A single histidine, in a loop flanked by helices rich in lysine and arginine, marks our site on small ribosomal subunit protein bS20.

The target sequence: MANIKSQIKRIRTNERRRLRNQSVKSSLRTAIRGFREAVDAGDKDKASELLHATSRKLDKAASKGVIHPNQAANKKSALALALNKL

The starting antibody Fv: VH: QVQLQQSGPRLVRPSQTLSLTCAISGDSVDKIWTFWSWIRQSPSRGLEWLGRTDTYPPARNDYAVSVKSRITVNPDTSRNQFTLQLNSVTPEDTALYYCARAELNAGALLTDAFEYWGQGTLVTVSS VL: QSALTQPASVSGSPGQSITISCTGTSSDSRYDFEVNWYQQHPDKAPKVLLYEDTKRISGVSSRFSGSKSGNTASLTISGLQAEDQADYHCSSDGGDQPTVFGGGTKLTVL

Predicted complex (target, then binder):
Amino acid sequence: MANIKSQIKRIRTNERRRLRNQSVKSSLRTAIRGFREAVDAGDKDKASELLHATSRKLDKAASKGVIHPNQAANKKSALALALNKL
Amino acid sequence: QVQLQQSGPRLVRPSQTLSLTCAISGDSVDKIWTFWSWIRQSPSRGLEWLGRTDTYPPARNDYAVSVKSRITVNPDTSRNQFTLQLNSVTPEDTALYYCARAELNAGALLTDAFEYWGQGTLVTVSS
Amino acid sequence: QSALTQPASVSGSPGQSITISCTGTSSDSRYDFEVNWYQQHPDKAPKVLLYEDTKRISGVSSRFSGSKSGNTASLTISGLQAEDQADYHCSSDGGDQPTVFGGGTKLTVL
């Protein structure tokens, strides 16, 4: 009886964490795509604004344990280099 | 259409430097949104990612922990190619070596997805 | 060193479904793990099938599907065909390096 209730609570906790992680990653993908579109369009002002916003999301995702800190650092570096070509 | 064409020696002596070249056609080595990697394969280790460079001089390089003291990956924009140098090789470095390209797109936003591969170069390290 | 564990081999008969697992190590399970899947026929370079756990590359048959639960990703091949006989590899971010591969799974179609 007690073991079954503890298992149900663990399942609900794991589901909330999974949904949060999915939401965070979806937000990151959207931000990176928007940045890429601004760079591809040659819109340096928009791309610079989006770089700052995207970098903050990457750092937050790393601090929340959604992505590895090295993933965040690698992605920020790639995006910054792309902006510098403009 | 993008193609990766590999070249380099098939036999290398222990303690020497393994050098391979990956020539790119249908695209540019400095193309935005790309990473260029070397990956090797052996029966005992399977596929093993070795390192990558991104599209800019000075290149930003990442290397696998197992080889980072011995490896260099260099882009060469003038020849539209990138190279692998692996120093101080031993027989354990015997493998089929591939170059590969990953693009930062929907399929590579957070991880490298290698959509383009070279033909492979079998390198034997033996006395 | 982060690693991805795959079964060494799996087998199935034409028309059946099979599943290949890819399990990440628990050494740094705090972050979400994301898997790409590759098919490799003999004497050929790998070909990416799936990315982001479940998304098919354009042109890849819907017979290939992906799923993930906890620290284990799965590739499922339905309606197994003789051409599906190949090696299958998973890959992910390794923490200390941007890419690690699983050991590979040999699929035999009987």

Every structure and binding verdict here is computed, not measured. Binder residues are marked HC (heavy chain) or LC (light chain), unmarked residues are the target's, and numbering is sequential along each chain. Each step modifies the best design so far, the parent.

Q: Would HC Arg60 to Thr help or hurt the interaction with the target?

A: Hurt, by prediction, so the parent stays. In CDR-H2, the arginine hydrogen-bonds to Asn74 and rests against it. Threonine may be too short to reach, though the variant cannot be placed reliably.

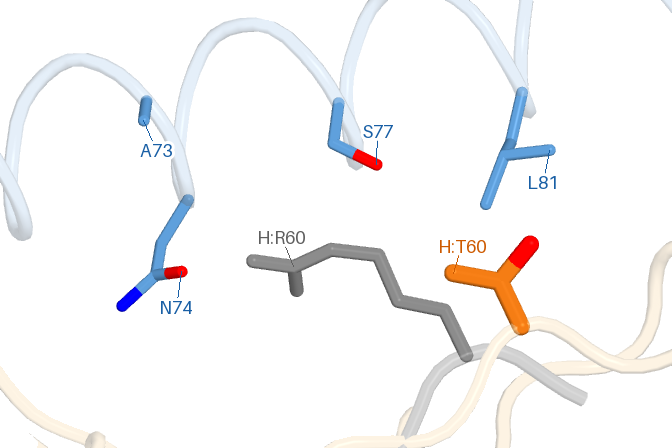
HC Arg60 (gray) to Thr (orange), with target Asn74, Ser77 and Leu81 in blue. In every panel, a dashed line is a polar contact in that particular model; the text goes by what most predictions agree on, which may be fewer bonds.

Q: Does HC Tyr56 to Asp weaken binding?

A: Yes, the model says it does. This CDR-H2 tyrosine lies against Leu81, Ala82 and Lys85 and hydrogen-bonds to the Leu81 backbone. The variant's position is uncertain, but a small carboxylate probably covers that largely nonpolar patch poorly.

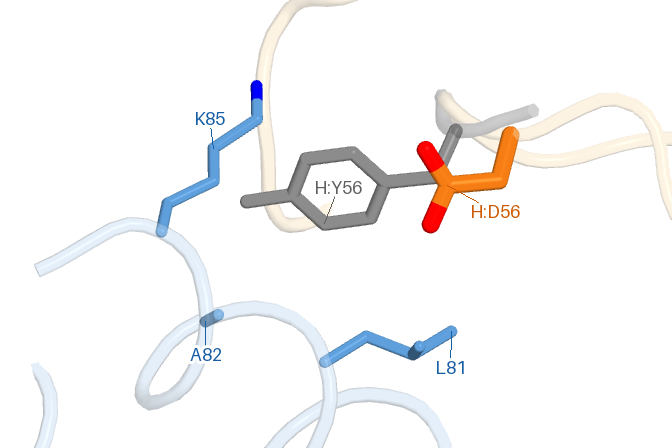
HC Tyr56 to Asp, overlaid on the parent's pose, beside Leu81, Ala82 and Lys85.

Q: Give a verdict on LC Tyr31 to Leu, LC Glu52 to Thr and LC Asp96 to Thr: tighter, looser, or same binding?

A: Much looser, as predicted without a dependable pose. In the parent, LC Tyr31 covers Gly65, Ile67 and His68, LC Glu52 salt-bridges Arg29, and LC Asp96 grazes Asn70. Losing the ring or the bridge could be responsible.

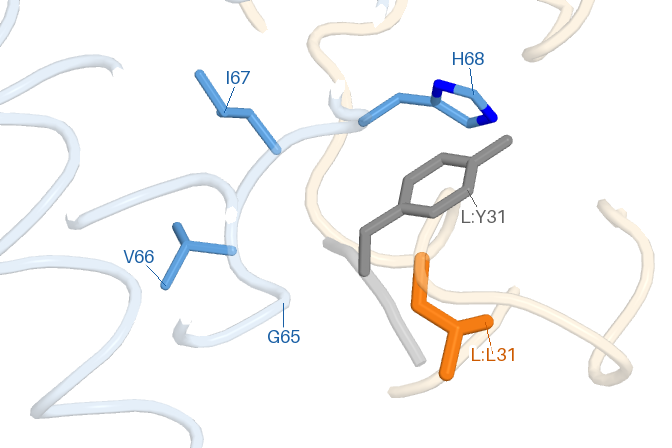
LC Tyr31 to Leu, overlaid on the parent's pose, along Gly65 through His68.

Q: Does a variant with HC Trp33 to Asp, HC Asp54 to Phe and HC Leu104 to Glu gain or lose affinity?

A: It loses a great deal of predicted affinity and finds no convincing placement. HC Trp33 ordinarily nestles against Phe35, Arg36, Val39 and Ala82, HC Leu104 meets Arg36 and Lys75, and HC Asp54 hardly reaches Leu81. Exchanging two hydrophobic contacts for charges is a plausible cause.

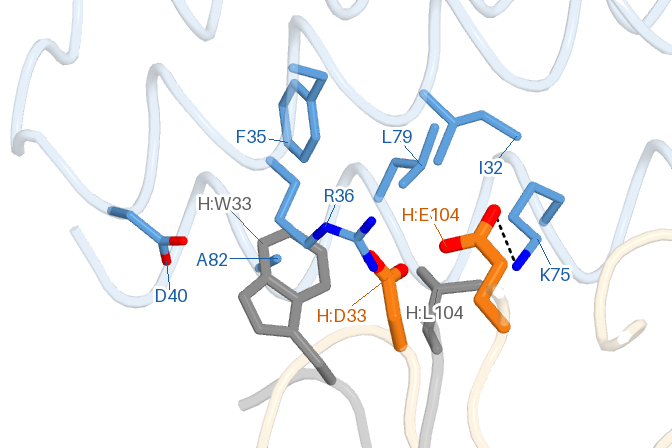
HC Trp33 to Asp and HC Leu104 to Glu, near Phe35, Arg36 and Lys75.

Q: Give me a call on HC Tyr56 to Gln, LC Tyr31 to Arg and LC Glu52 to Asp: keep, cut, or indifferent?

A: Indifferent; modelled binding is about flat, and the parent stays. The glutamine leaves Leu81 and Ala82 but hydrogen-bonds to Lys85. The arginine retains Ile67 and His68, and the aspartate bridges both Lys25 and Arg29. Each seems to preserve part of its predecessor's job.

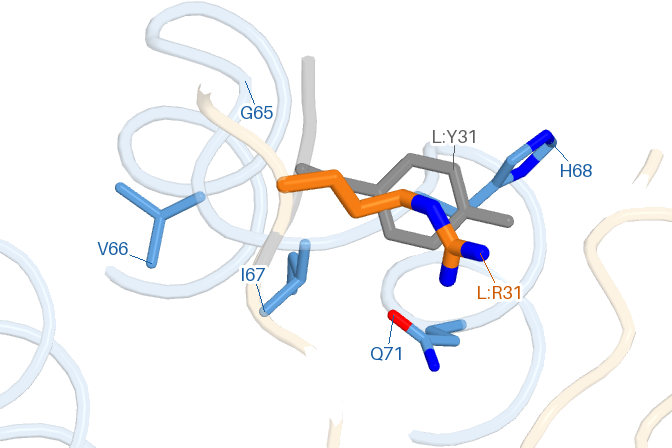
LC Tyr31 to Arg, beside Gly65, Ile67 and His68.

Q: Would HC Ile32 to Glu, LC Asp93 to Met and LC Gly95 to Leu count as affinity maturation?

A: No, they erode computed affinity. The original residues touch Ala82, touch Gln71 and make a backbone hydrogen bond to Asn70, respectively. With no trustworthy pose for the variant, the cause remains open.

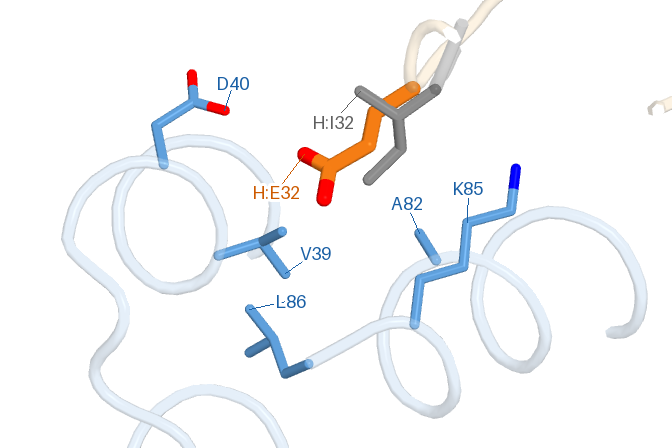
HC Ile32 to Glu, near Val39, Ala82 and Lys85.

Q: Would LC Asp93 to Tyr help or hurt?

A: Help, and greatly, in the prediction; this becomes the parent. In CDR-L3, aspartate meets only Gln71, whereas tyrosine spreads across His68, Asn70 and Gln71 and hydrogen-bonds to the Gln71 backbone. The ring probably fills this corner better. LC Asp32 and LC Glu34 also gain contact with Lys25, while some HC contacts slip away.

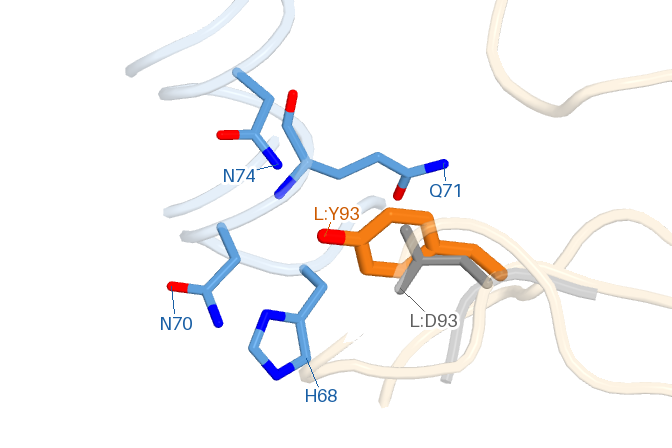
LC Asp93 to Tyr, with His68, Asn70 and Gln71.

Q: Do HC Pro57 to Asp, LC Tyr31 to Asn and LC Glu34 to Val weaken binding?

A: Yes, predicted binding falls sharply, and no reliable pose emerges. HC Pro57 only brushes Lys85, so likelier causes are removing the LC Tyr31 ring from the His68 loop and the LC Glu34 salt bridges from Lys25 and Arg29.

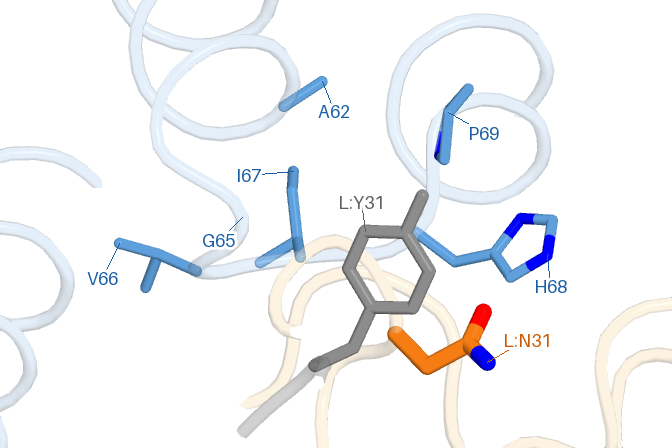
LC Tyr31 to Asn, overlaid on the parent's pose, along Gly65 through Pro69.

Q: Does the HC Trp33 to Glu variant gain or lose affinity?

A: It is predicted to lose heavily. The CDR-H1 tryptophan covers Phe35, Arg36, Val39 and Ala82 and hydrogen-bonds to Asp40; glutamate merely skims Phe35, Arg36 and Leu79. Even on a basic target, this patch apparently needs a broad hydrophobic surface more than a negative charge.

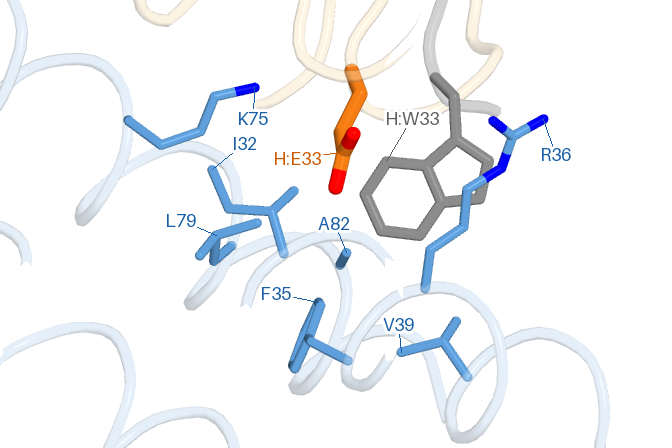
HC Trp33 to Glu, among Phe35, Arg36, Val39 and Ala82.

Q: Your verdict on HC Leu110 to Val, LC Phe33 to Val and LC Tyr93 to Thr: tighter, looser, or the same?

A: Far looser, as computed. Threonine keeps Gln71 but gives up His68, Asn70 and the hydrogen bond. HC Val110 leans on Gln71 without leucine's backbone hydrogen bond, and LC Val33 adds only a glancing touch there. Losing the tyrosine may matter, but it is not tested alone.

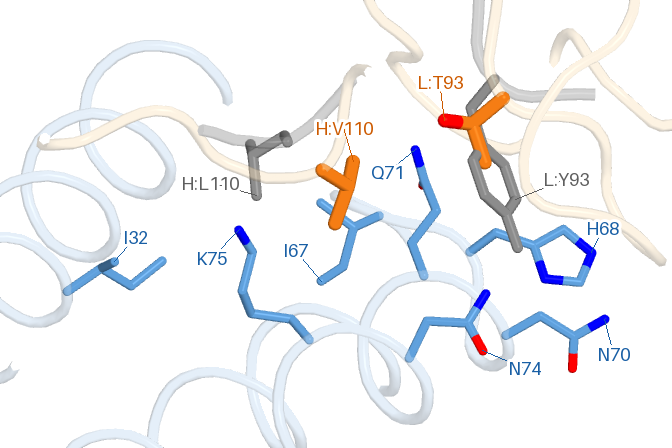
LC Tyr93 to Thr and HC Leu110 to Val, around His68, Asn70 and Gln71.

Q: Make a call on LC Tyr93 to His: keep, cut, or indifferent?

A: Indifferent; predicted binding is about level, so tyrosine stays. Histidine contacts only Gln71, just as the starting aspartate does, so contacts do not explain why it holds up. Perhaps a flat ring matters more than tyrosine's particular partners.

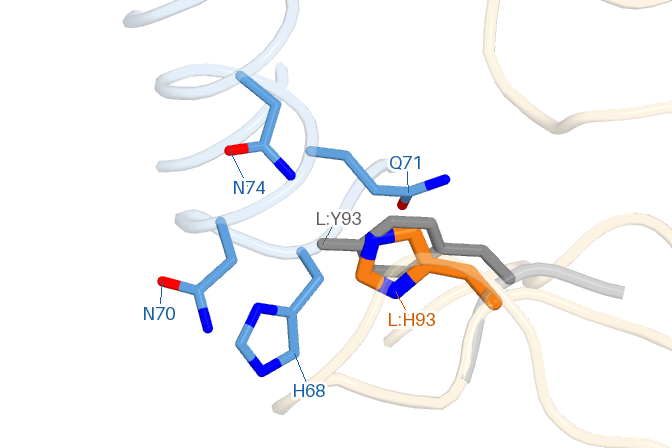
LC Tyr93 to His, with His68, Asn70 and Gln71.

Q: Would HC Tyr56 to Phe be considered an affinity-maturing replacement?

A: No, it erodes modelled affinity. The ring still rests on Lys85, but a backbone hydrogen bond to that residue disappears. Given the glutamine and aspartate results, an uncharged polar tip may suit this position.

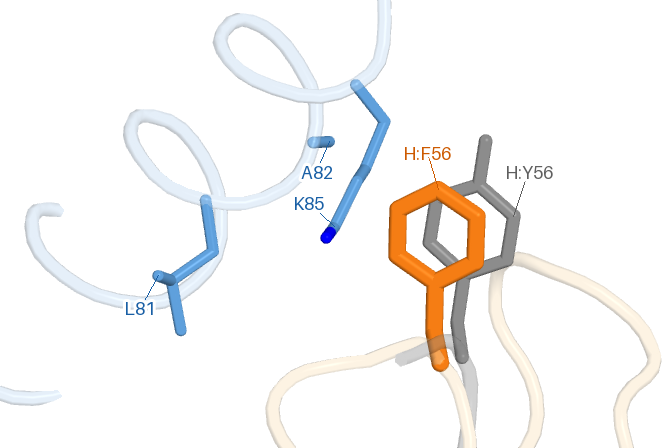
HC Tyr56 to Phe, beside Leu81, Ala82 and Lys85.

Q: Would LC Glu52 to Leu help or hurt the interaction?

A: Hurt, according to the model. The CDR-L2 glutamate lies against Arg29 and forms a salt bridge, while leucine scarcely reaches it. Charge seems to be what counts, consistent with aspartate being tolerated in an earlier combination.

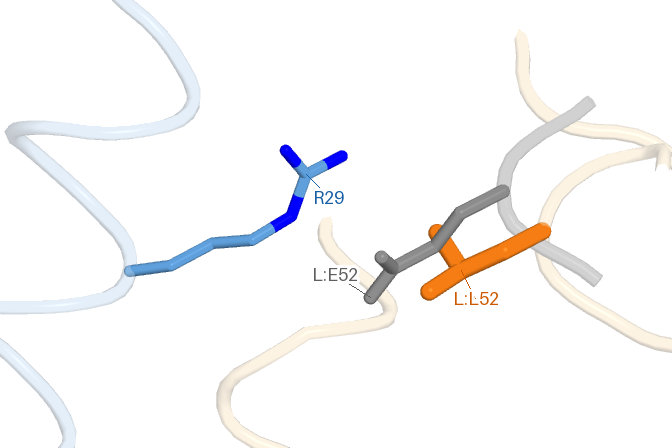
LC Glu52 to Leu, next to Arg29.

Q: Does HC Leu110 to Ile weaken binding?

A: Yes, it is expected to. In CDR-H3, isoleucine sits against Gln71, but leucine's backbone hydrogen bond to that residue goes, as does the bond from LC Tyr93. Branching closer to the backbone may disturb the local fit.

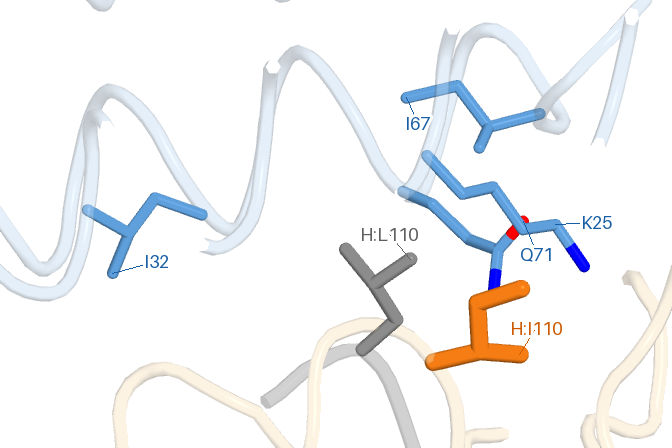
HC Leu110 to Ile, near Lys25, Ile67 and Gln71.

Q: Give a verdict on HC Pro57 to Lys, HC Pro58 to Asp and LC Phe33 to Tyr: tighter, looser, or the same?

A: Tighter, by prediction, and all three enter the parent. LC Tyr33 reaches His68, where phenylalanine has no lasting contact. HC Lys57 grazes Lys85 as proline does, HC Asp58 gives up proline's contact with Leu81, and LC Tyr93 leaves Asn70. The new His68 contact or a more flexible CDR-H2 could explain the gain; this step cannot separate them.

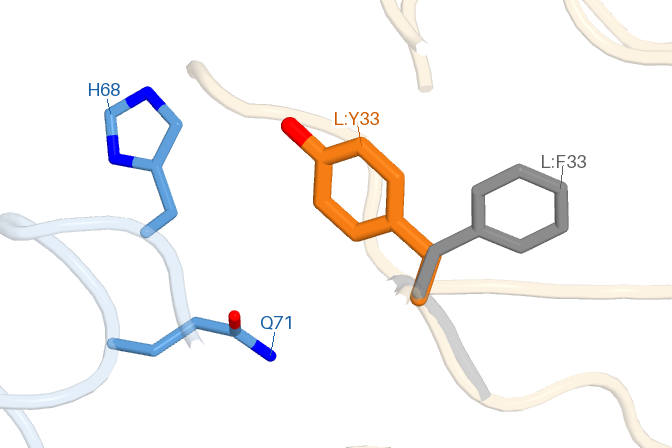
LC Phe33 to Tyr, with His68 and Gln71.

Q: With HC Asn105 to Arg, LC Tyr33 to Phe and LC Tyr93 to Asp, does the binder gain or lose affinity?

A: It suffers a large computed loss. Both LC positions let go of His68, and neighbouring contacts with Asn21 and Lys25 thin out. HC position 105 only brushes Arg36 either way, so suspicion falls on the missing tyrosines.

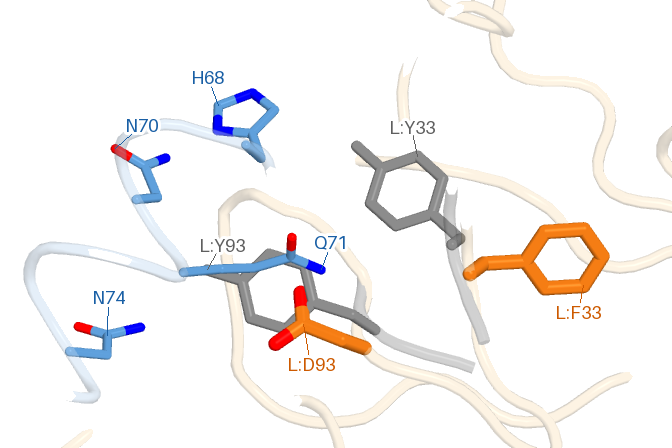
LC Tyr93 to Asp and LC Tyr33 to Phe, around His68 and Gln71.

Q: Your call on HC Ala106 to Lys, HC Leu110 to Phe and LC Tyr93 to Asp: keep, cut, or indifferent?

A: Cut; modelled binding worsens greatly. HC position 106 stays clear of the target, and phenylalanine meets Ile67 and Gln71 more fully than leucine. Aspartate hydrogen-bonds to Gln71 but abandons His68. The added contacts bring no rescue, possibly because the LC ring is gone.

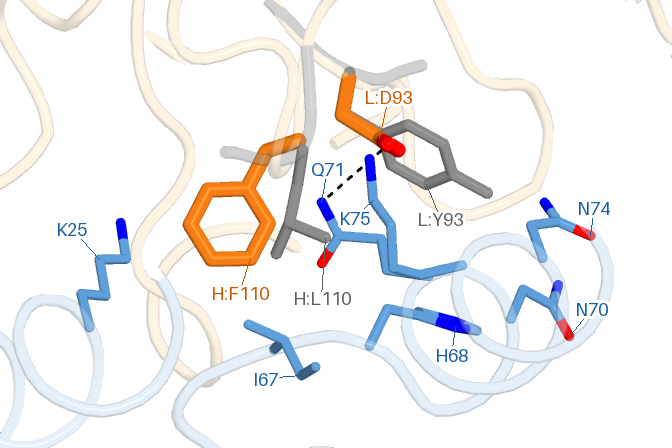
HC Leu110 to Phe and LC Tyr93 to Asp, near Ile67, His68 and Gln71.

Q: Would HC Tyr56 to Leu, HC Lys57 to Asn and LC Tyr31 to Phe mature affinity?

A: No, predicted affinity drops steeply. Yet leucine keeps Lys85 and adds Ala82, asparagine gains Leu81 and a hydrogen bond to Ser77, and phenylalanine preserves tyrosine's loop contacts. LC Asp32 loses Asn21, but that also happens harmlessly with LC His93. The contacts do not explain this drop.

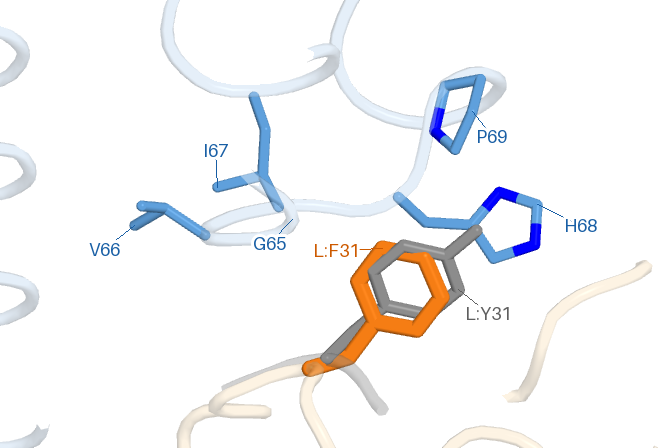
LC Tyr31 to Phe, along Gly65 through Pro69.

The best design overall carries LC Asp93 to Tyr, LC Phe33 to Tyr, HC Pro57 to Lys and HC Pro58 to Asp. It is predicted to bind far better than the start, with moderate confidence in its interface.

Its sequence: VH: QVQLQQSGPRLVRPSQTLSLTCAISGDSVDKIWTFWSWIRQSPSRGLEWLGRTDTYKDARNDYAVSVKSRITVNPDTSRNQFTLQLNSVTPEDTALYYCARAELNAGALLTDAFEYWGQGTLVTVSS VL: QSALTQPASVSGSPGQSITISCTGTSSDSRYDYEVNWYQQHPDKAPKVLLYEDTKRISGVSSRFSGSKSGNTASLTISGLQAEDQADYHCSSYGGDQPTVFGGGTKLTVL

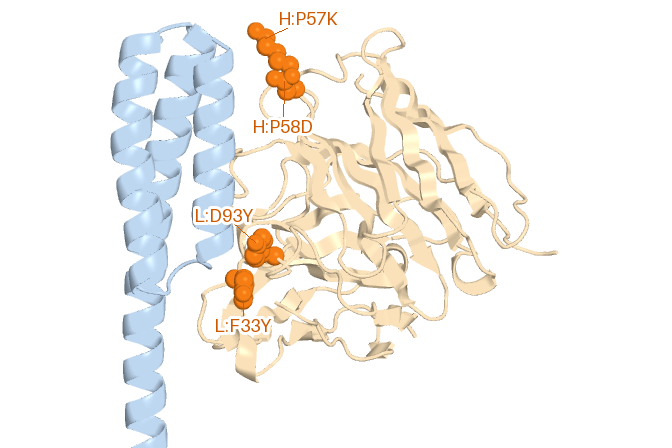
The final complex, with the target pale blue, the binder pale orange and side chains changed from the start as orange spheres.

What, then, does this target want? The predictions favor aromatic rings in two places. HC Trp33 covers the patch around Phe35 and Val39. Near His68 and Gln71, LC position 93 does best with tyrosine or histidine, accompanied by LC Tyr31 and LC Tyr33, whose individual contributions remain untested. The predictions also favor acids facing Lys25 and Arg29: LC Asp32, LC Glu34 and, most directly supported, LC Glu52. HC Tyr56, HC Arg60 and HC Leu110 each outperform the single replacements tried.

They disfavor putting acids in place of the contacting rings, removing the charge opposite Arg29, and assuming that a conservative replacement is free: even tyrosine to phenylalanine, or leucine to isoleucine, can cost predicted affinity.